# Designing a minibinder against a fungal decarboxylase domain

The target is an oxo-4-hydroxy-4-carboxy-5-ureidoimidazoline decarboxylase domain-containing protein from leotiomyceta: MSLPTPLPPAPTLPTLPQSTQTTLLTTLFEPSPPLHATLLPLLQTPHQTYASLLSSIRTHLLSLRSTAPETLLAILASHPRLGAKKVESAQSRAEQANLQAEDDGNEGRGEELAALNEEYEARFPGLRFVVFVNGRGRGEIVEVLRGRIERGDWEAERVGGVEAMCEIAADRAAKLGGV

The starting design is a 69-residue minibinder: NEEEEEEKFVDEFIEALKEGGDAVEILKEFADKDVEIAAKLLLEFSDYFTLEQFKELLEYLEEKEKENQ

This is the structural model for those sequences.
């Protein structure tokens, strides 16, 4: 199928073939075998809405902090490529439009973004910066990234990664007609 | 491999954005060439578009798919 189709009604999810359930998870969360494996059981129970499903997913992913922390880290690591590419795209558009790095009071924000990504990964071993960009510009994302690095709270970042994944999934569900 | 092919198209979309284009118009240009590629990009960059922009692009893709049939 070449076009995105409306998501199936959330109450019908337990009746769908597992291959269809896996496709749904890929659509909402990208391809991630450890993510799919841990989330498929949640699709076997009824949910009245995608909001209810995603709330259950969020709770389950957060529970992995105690039950399967290595699995949670693998899941979180599978998202850095997407988030990093989107942040890079916002940075490049600002630079092209302005012919110089965006000047919002902090010089060198362009080079600083690349260095901050490296610093994030060094500061938070096992984590990658994931953020729901939602069309925000480079300066806003840089400030988010800098603030999270300065806070230095590995647990808050692990929780934040789960939150970002769920925000992205919720946005996709809404755009694909999920109710 | 499908993941490697998707990365190529994501990189192409990002490169076009670096040339200073409007994301909605750039996606439509991809759709004029290949509806399937554009659909993959729309999903990959779904959080980059507002709900209204996403609907506009989905309608555009549907129209292009009908023209190719």
């Amino acid at each position: 199928m070449s076009l995105p189709t409306p998501l199936p009604p959330a109450p019908t999810l337990p009746t769908l073939p597992q291959s269809t359930q896996t496709t749904l998870l890929t659509t909402l969360f990208e391809p991630s075998p450890p993510l799919h494996a841990t989330l498929l059981p949640l699709l076997q129970t009824p949910h009245q809405t995608y909001a209810s499903l995603l709330s259950s997913i969020r709770t389950h992913l957060l529970s992995l902090r105690s039950t399967a922390p290595e699995t949670l880290l693998a899941i979180l690591a599978s998202h850095p490529r997407l988030g990093a590419k989107k942040v890079e795209s916002a940075q490049s558009r600002a630079e092209q439009a302005n012919l110089q790095a965006e000047d919002d009071g902090n010089e060198g924000r362009g080079e600083e973004l690349a260095a901050l990504n490296e610093e994030y990964e060094a500061r938070f071993p096992g984590l990658r910066f994931v953020v729901f960009v939602n069309g925000r510009g480079r300066g806003e994302i840089v400030e988010v990234l800098r603030g999270r690095i300065e806070r230095g709270d590995w647990e808050a970042e692990r929780v934040g990664g789960v939150e970002a994944m769920c925000e992205i999934a919720a946005d996709r569900a809404a755009k694909l007609g999920g109710v | 491999n499908e993941e490697e092919e998707e990365e190529k198209f994501v990189d192409e979309f990002i490169e076009a954005l670096k040339e200073g284009g409007d994301a909605v118009e750039i996606l439509k240009e991809f759709a004029d060439k290949d509806v399937e590629i554009a659909a993959k990009l729309l999903l990959e960059f779904s959080d980059y578009f507002t709900l209204e922009q996403f609907k506009e692009l989905l309608e555009y893709l549907e129209e292009k798919e009908k023209e190719n049939q």

At the outset, binder helices 3 and 4 meet the target's N-terminal stretch (Ser2 to Pro4), its loops at Lys86 and Asn134, and a helix bearing Arg172 and Lys175. All structures and binding outcomes here are computed, not measured. Each variant changes the binder and is compared with the parent sequence, the best design so far.

## Helix 1 and the contacts at the target's N-terminus

Q: Does Ile14Val make the binder bind the target better?

A: No, predicted binding stays about the same, so the parent sequence stands. Binder Ile14 only grazes target Ser89, which suggests that trimming a methyl group costs little. The variant's placement is uncertain.

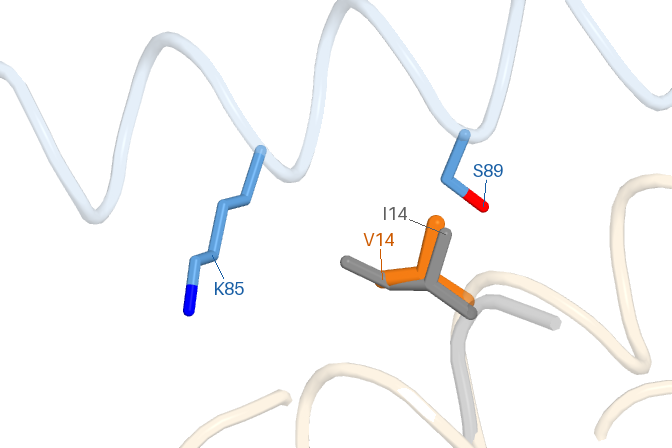
Ile14Val is shown with the old side chain in gray, the new one in orange, and target Lys85 and Ser89 in blue. Here and below, any dashes link polar atoms that lie close in one sampled model; the text goes by what most predictions agree on, which may be fewer bonds.

Q: Leu43Glu would impair recognition of the target. True?

A: Not true; predicted recognition stays steady, and the change is set aside. Binder Leu43 rests against target Pro4. A charge seems a poor match for that nonpolar ring, but no reliable pose shows why it is tolerated.

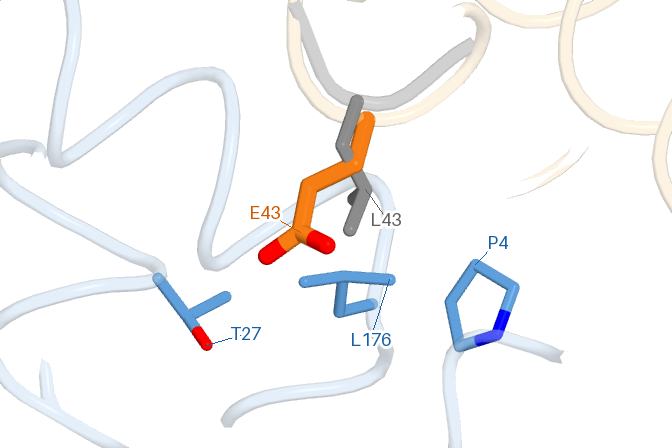
Leu43Glu is shown with target Pro4, Thr27 and Leu176.

Q: True or false: relative to the parent sequence, Val35Ser with Leu58Lys would favor binding.

A: False; modelled binding is essentially unaffected, and neither is kept. Binder Val35 brushes target Ser2 and Leu3, while binder Leu58 leans on target Pro4. Their polar replacements cannot be placed with confidence, but the result suggests these contacts contribute little.

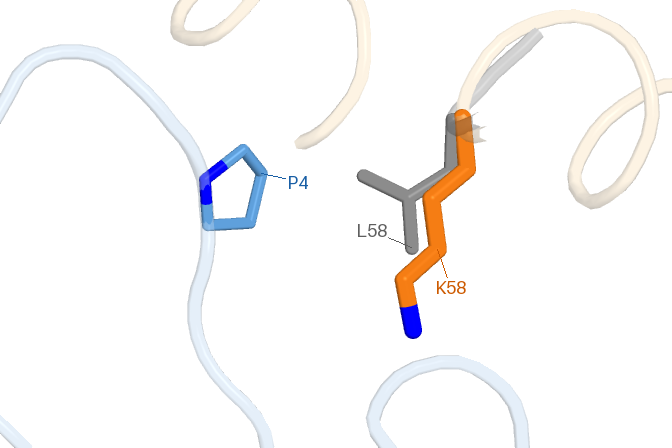
Leu58Lys is shown with target Pro4.

Q: What happens to binding in the variant with Gly21Gln and Leu58Met?

A: It is predicted to stay put, so the parent sequence remains. Binder Gly21 sits in a loop without lasting target contact. Methionine could stand in for leucine against target Pro4, though the pose is unresolved.

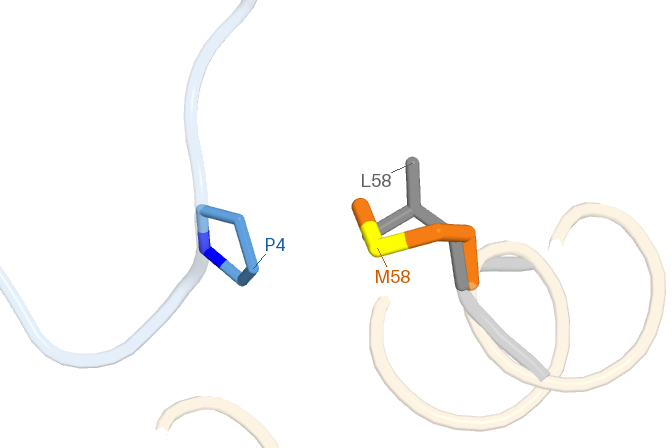
Leu58Met is shown with target Pro4.

Q: Do Glu36Asn and Leu43Trp make the binder bind better?

A: No, computed binding stays about the same, and both are dropped. The binder shifts, and its larger Trp43 reaches target Leu176 as well as Pro4. Binder Glu36 lies against target Ser2, whereas Asn36 only skims Met1 and Ser2, so gains and losses may cancel.

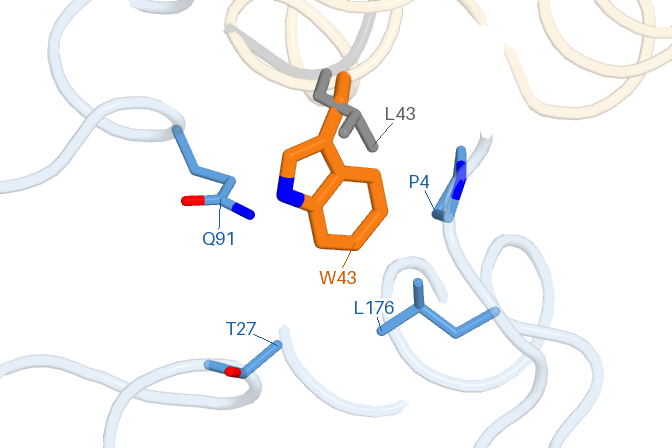
Leu43Trp is shown with target Pro4, Thr27, Gln91 and Leu176.

## Around the turn between helices 3 and 4, and the rim of helix 1

Q: Ser46Tyr with Asp47Tyr would impair recognition of the target. True?

A: True, predicted recognition is impaired, and the pair is rejected. Binder Ser46 hydrogen-bonds to target Arg172 and, through its backbone, to Lys175. Binder Asp47 forms a salt bridge with target Lys86 and a backbone-to-backbone bond with Asn134. The variant has no dependable pose; the tyrosines remove a helpful charge and may crowd this polar patch.

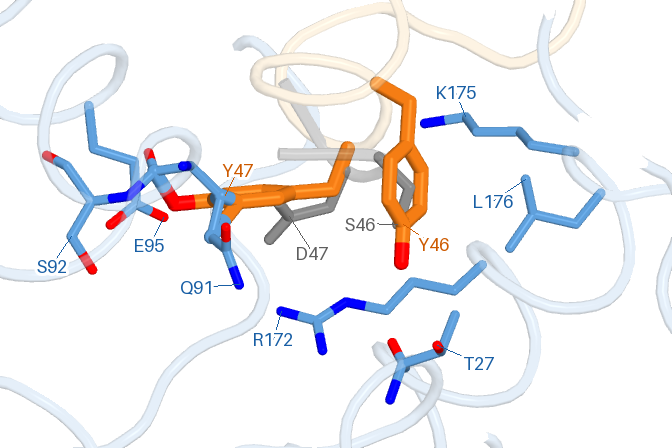
Ser46Tyr and Asp47Tyr are shown with target residues including Glu95, Arg172 and Lys175.

Q: True or false: relative to the parent sequence, Leu51Gln would favor binding.

A: False; predicted binding is about level, and the change is not kept. Both side chains lie against target Lys175. Binder Asp47 and Tyr48 gain hydrogen bonds to the backbones of target Gly135 and Lys86, respectively, without evident benefit.

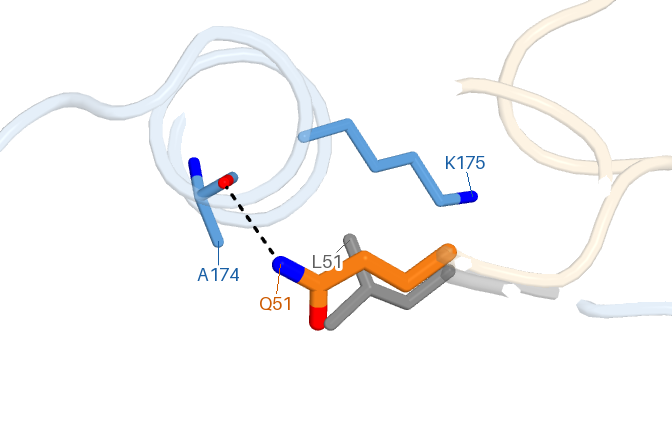
Leu51Gln is shown with target Ala174 and Lys175.

Q: What happens to binding in the variant with Glu44Ala and Phe49Glu?

A: It is predicted to go down, so both are discarded. Binder Glu44 and Phe49 use their backbones to hydrogen-bond to target Lys86 and Lys175, respectively, so these contacts alone do not explain the loss. Phenylalanine may brace the binder's loop, but the new pose is uncertain and neither change is tested alone.

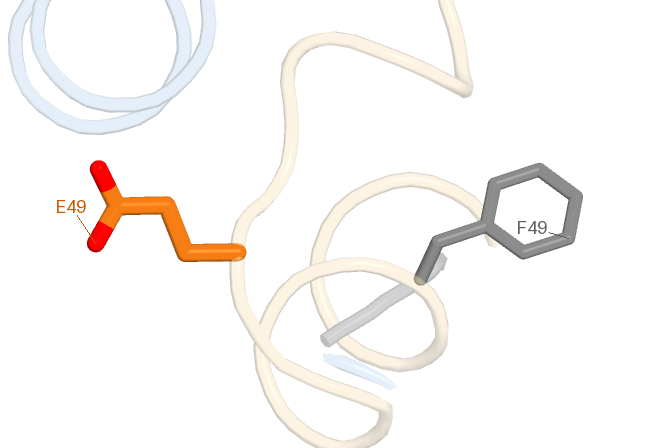
Phe49Glu is shown with no target residue close enough to draw.

Q: Does Glu19Asn make the binder bind better?

A: No, modelled binding stays about the same, and the parent sequence stands. Neither side chain at this helix 1 position keeps contact with the target.

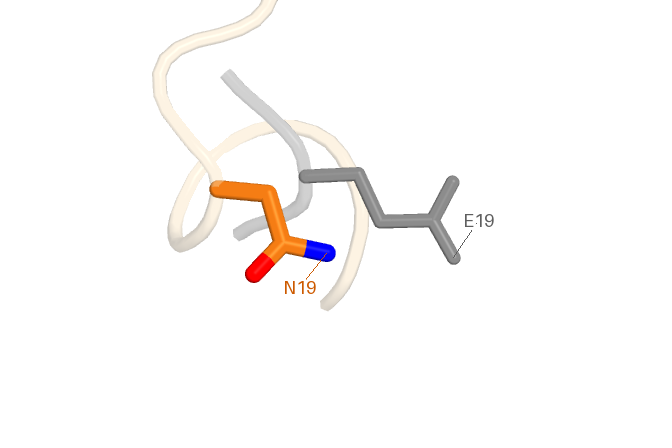
Glu19Asn is shown with no target residue in drawing range.

Q: Asp47Ser with Phe49Glu would impair recognition of the target. True?

A: True, recognition is expected to suffer, and neither is kept. No trustworthy pose emerges, and serine cannot reproduce the salt bridge from binder Asp47 to target Lys86. Both variants containing Phe49Glu fare worse, which casts suspicion on it without isolating it.

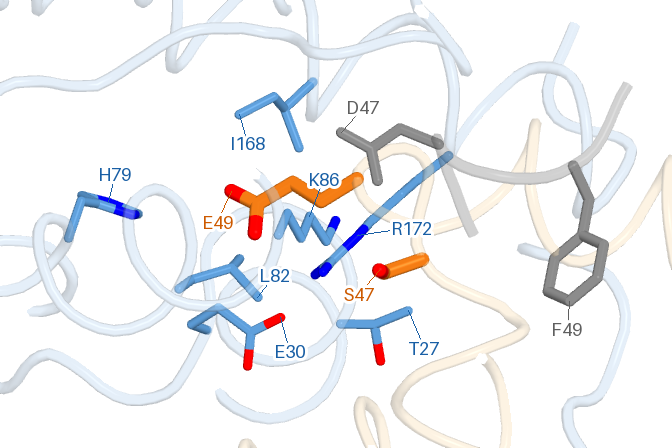
Asp47Ser and Phe49Glu are shown with target residues including Lys86, Ile168 and Arg172.

## Along helix 1, with positions in helix 4

Q: True or false: relative to the parent sequence, Lys18Asn with Lys66Ala would favor binding.

A: True, predicted binding improves greatly, and this becomes the parent sequence. Binder Lys18 hardly reaches target Gln96, whereas Asn18 hydrogen-bonds to the backbone of target Gly83 and, through its own backbone, to Arg138. The binder shifts: its Val10 meets target Lys86, and its Asp11 rests on target Lys85 and bonds to the Lys86 backbone.

A short, neutral amide plausibly suits this basic surface better than lysine. Binder position 66 has no lasting contact before or after, but its contribution cannot be separated out.

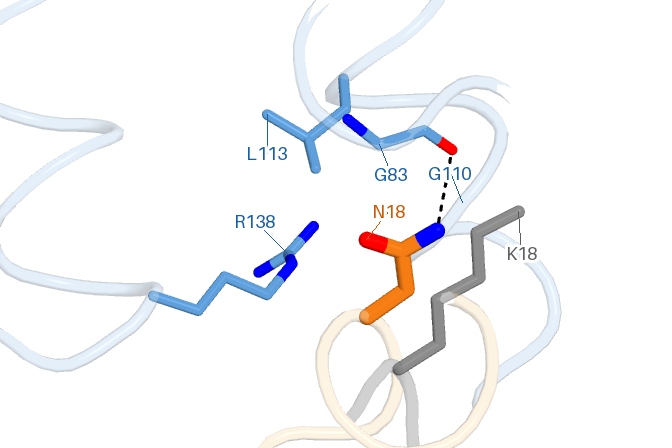
Lys18Asn is shown with target Gly83, Gly110, Leu113 and Arg138.

Q: What happens to binding in the variant with Asn18Asp and Leu61Ala?

A: It is predicted to fall sharply, and the pair is rejected. Aspartate lacks the amide hydrogens that binder Asn18 probably offers to the backbone of target Gly83. Binder Leu61 only brushes target Met1 and Leu3, but may support the binder's fold. The pose is unresolved, and either change could be responsible.

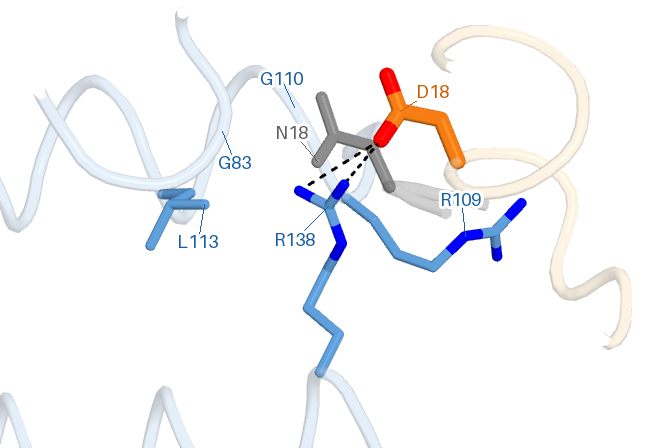
Asn18Asp is shown with target Gly83, Arg109, Gly110, Leu113 and Arg138.

Q: Do Glu15Gln and Glu19Trp make the binder bind better?

A: No, it is predicted to bind far worse, and both are dropped. Glutamine gives up the salt bridge from binder Glu15 to target Lys85. Binder Glu19 lightly touches target Arg109, where tryptophan adds bulk and removes another negative charge. Weaker attraction to this basic surface is plausible, though no firm pose confirms it.

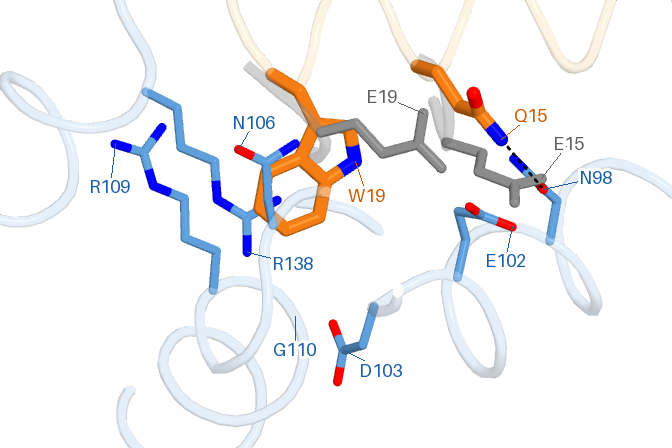
Glu15Gln and Glu19Trp are shown with target residues including Asn106, Arg109 and Arg138.

Q: Leu17Val would impair recognition of the target. True?

A: True, modelled recognition is severely impaired, so leucine stays. Binder Leu17 only grazes target Arg138, too little to explain the loss, and the variant cannot be placed reliably. Shorter, beta-branched valine may weaken helix 1 or its packing.

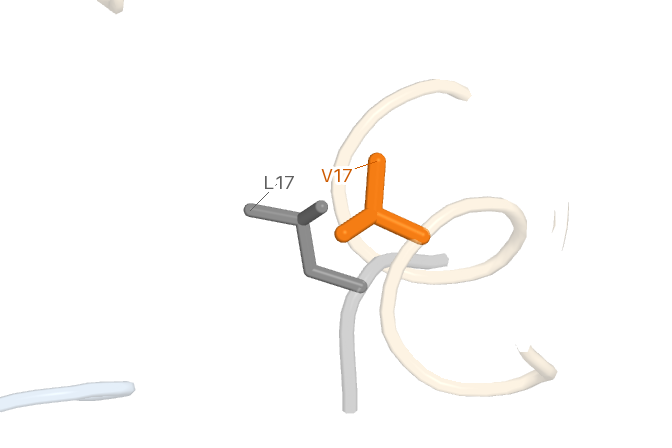
Leu17Val is shown with no target residue near enough to draw.

Q: True or false: relative to the parent sequence, Val10Ala would favor binding.

A: True, predicted binding improves, and the change joins the parent sequence. Both side chains sit against target Lys86, so the contacts do not explain the gain. Alanine favors helices and may steady this stretch of the binder.

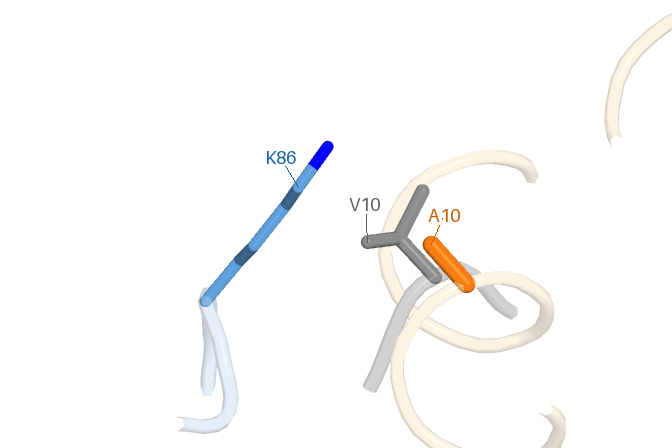
Val10Ala is shown with target Lys86.

Q: What happens to binding in the Asp11Ile variant?

A: It is expected to drop steeply, so aspartate stays. Binder Asp11 nestles against target Lys85 and Lys86 and hydrogen-bonds to the backbones of Lys86 and Val87. Isoleucine touches target Val87 but cannot make those bonds, and binder Ile14 loses contact with target Ala84. The carboxylate appears to anchor helix 1 to this loop.

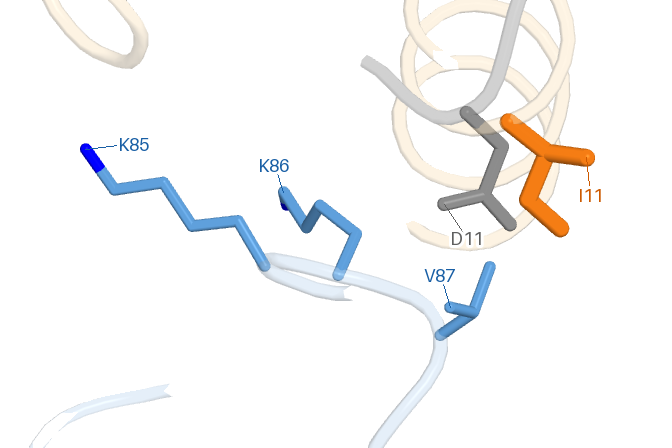
Asp11Ile is shown with target Lys85, Lys86 and Val87.

Q: Do Leu17Phe and Leu51Met make the binder bind better?

A: Yes, predicted binding goes up, and both are kept. Where binder Leu17 merely skims target Arg138, Phe17 lies against Gly137 and Arg138. Binder Met51 retains the contact with target Lys175 and adds Ala174. The broad ring and the longer, flexible chain may each fill space better, but neither is tested alone.

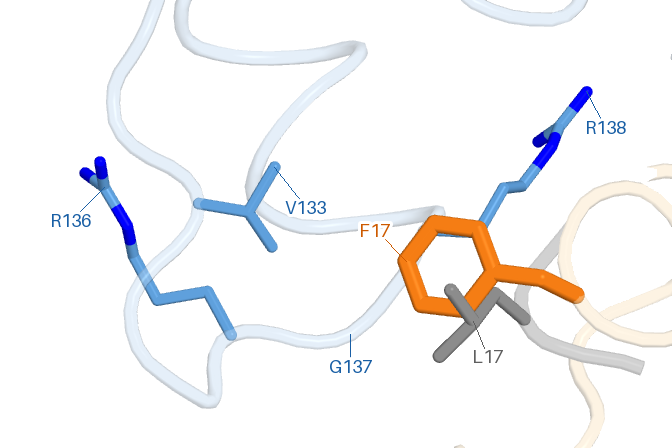
Leu17Phe is shown with target Val133, Arg136, Gly137 and Arg138.

## The whole interface

The best design carries Val10Ala, Leu17Phe, Lys18Asn, Leu51Met and Lys66Ala. It is predicted to bind far better than the starting design, with a confidently modelled interface.

Its sequence is: NEEEEEEKFADEFIEAFNEGGDAVEILKEFADKDVEIAAKLLLEFSDYFTMEQFKELLEYLEEKEAENQ

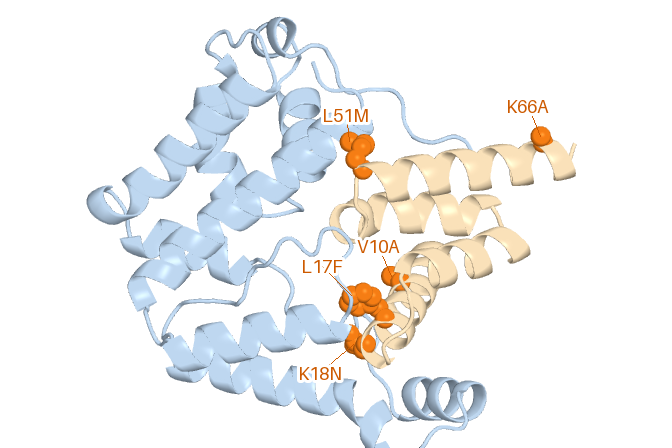
The final complex shows the target in pale blue and the binder in pale orange, with side chains that differ from the start as orange spheres.

The predictions favor a binder that lays helix 1 along the target's Gly83 to Val87 loop and against Arg138. That helix does best with a small residue at 10, aspartate at 11 for backbone hydrogen bonds, and a large hydrophobic side chain at 17. Paired changes also point to an acid at 15, facing target Lys85, and a neutral amide at 18.

Around the turn after helix 3, the predictions favor keeping the binder's small polar Ser46, aromatic Phe49, and acidic Glu44 and Asp47. In the final pose, those acids pair with target Lys86 and Arg172, respectively. Binder position 51 accepts leucine, glutamine or methionine against target Lys175, and positions facing the target's N-terminus seem tolerant in the starting design.

The changes to avoid are isoleucine at 11 and valine at 17. With less certainty, because they come in pairs, the predictions also disfavor aspartate at 18 with alanine at 61, losing the acids at 15 and 19 together, tyrosines at 46 and 47, and glutamate at 49.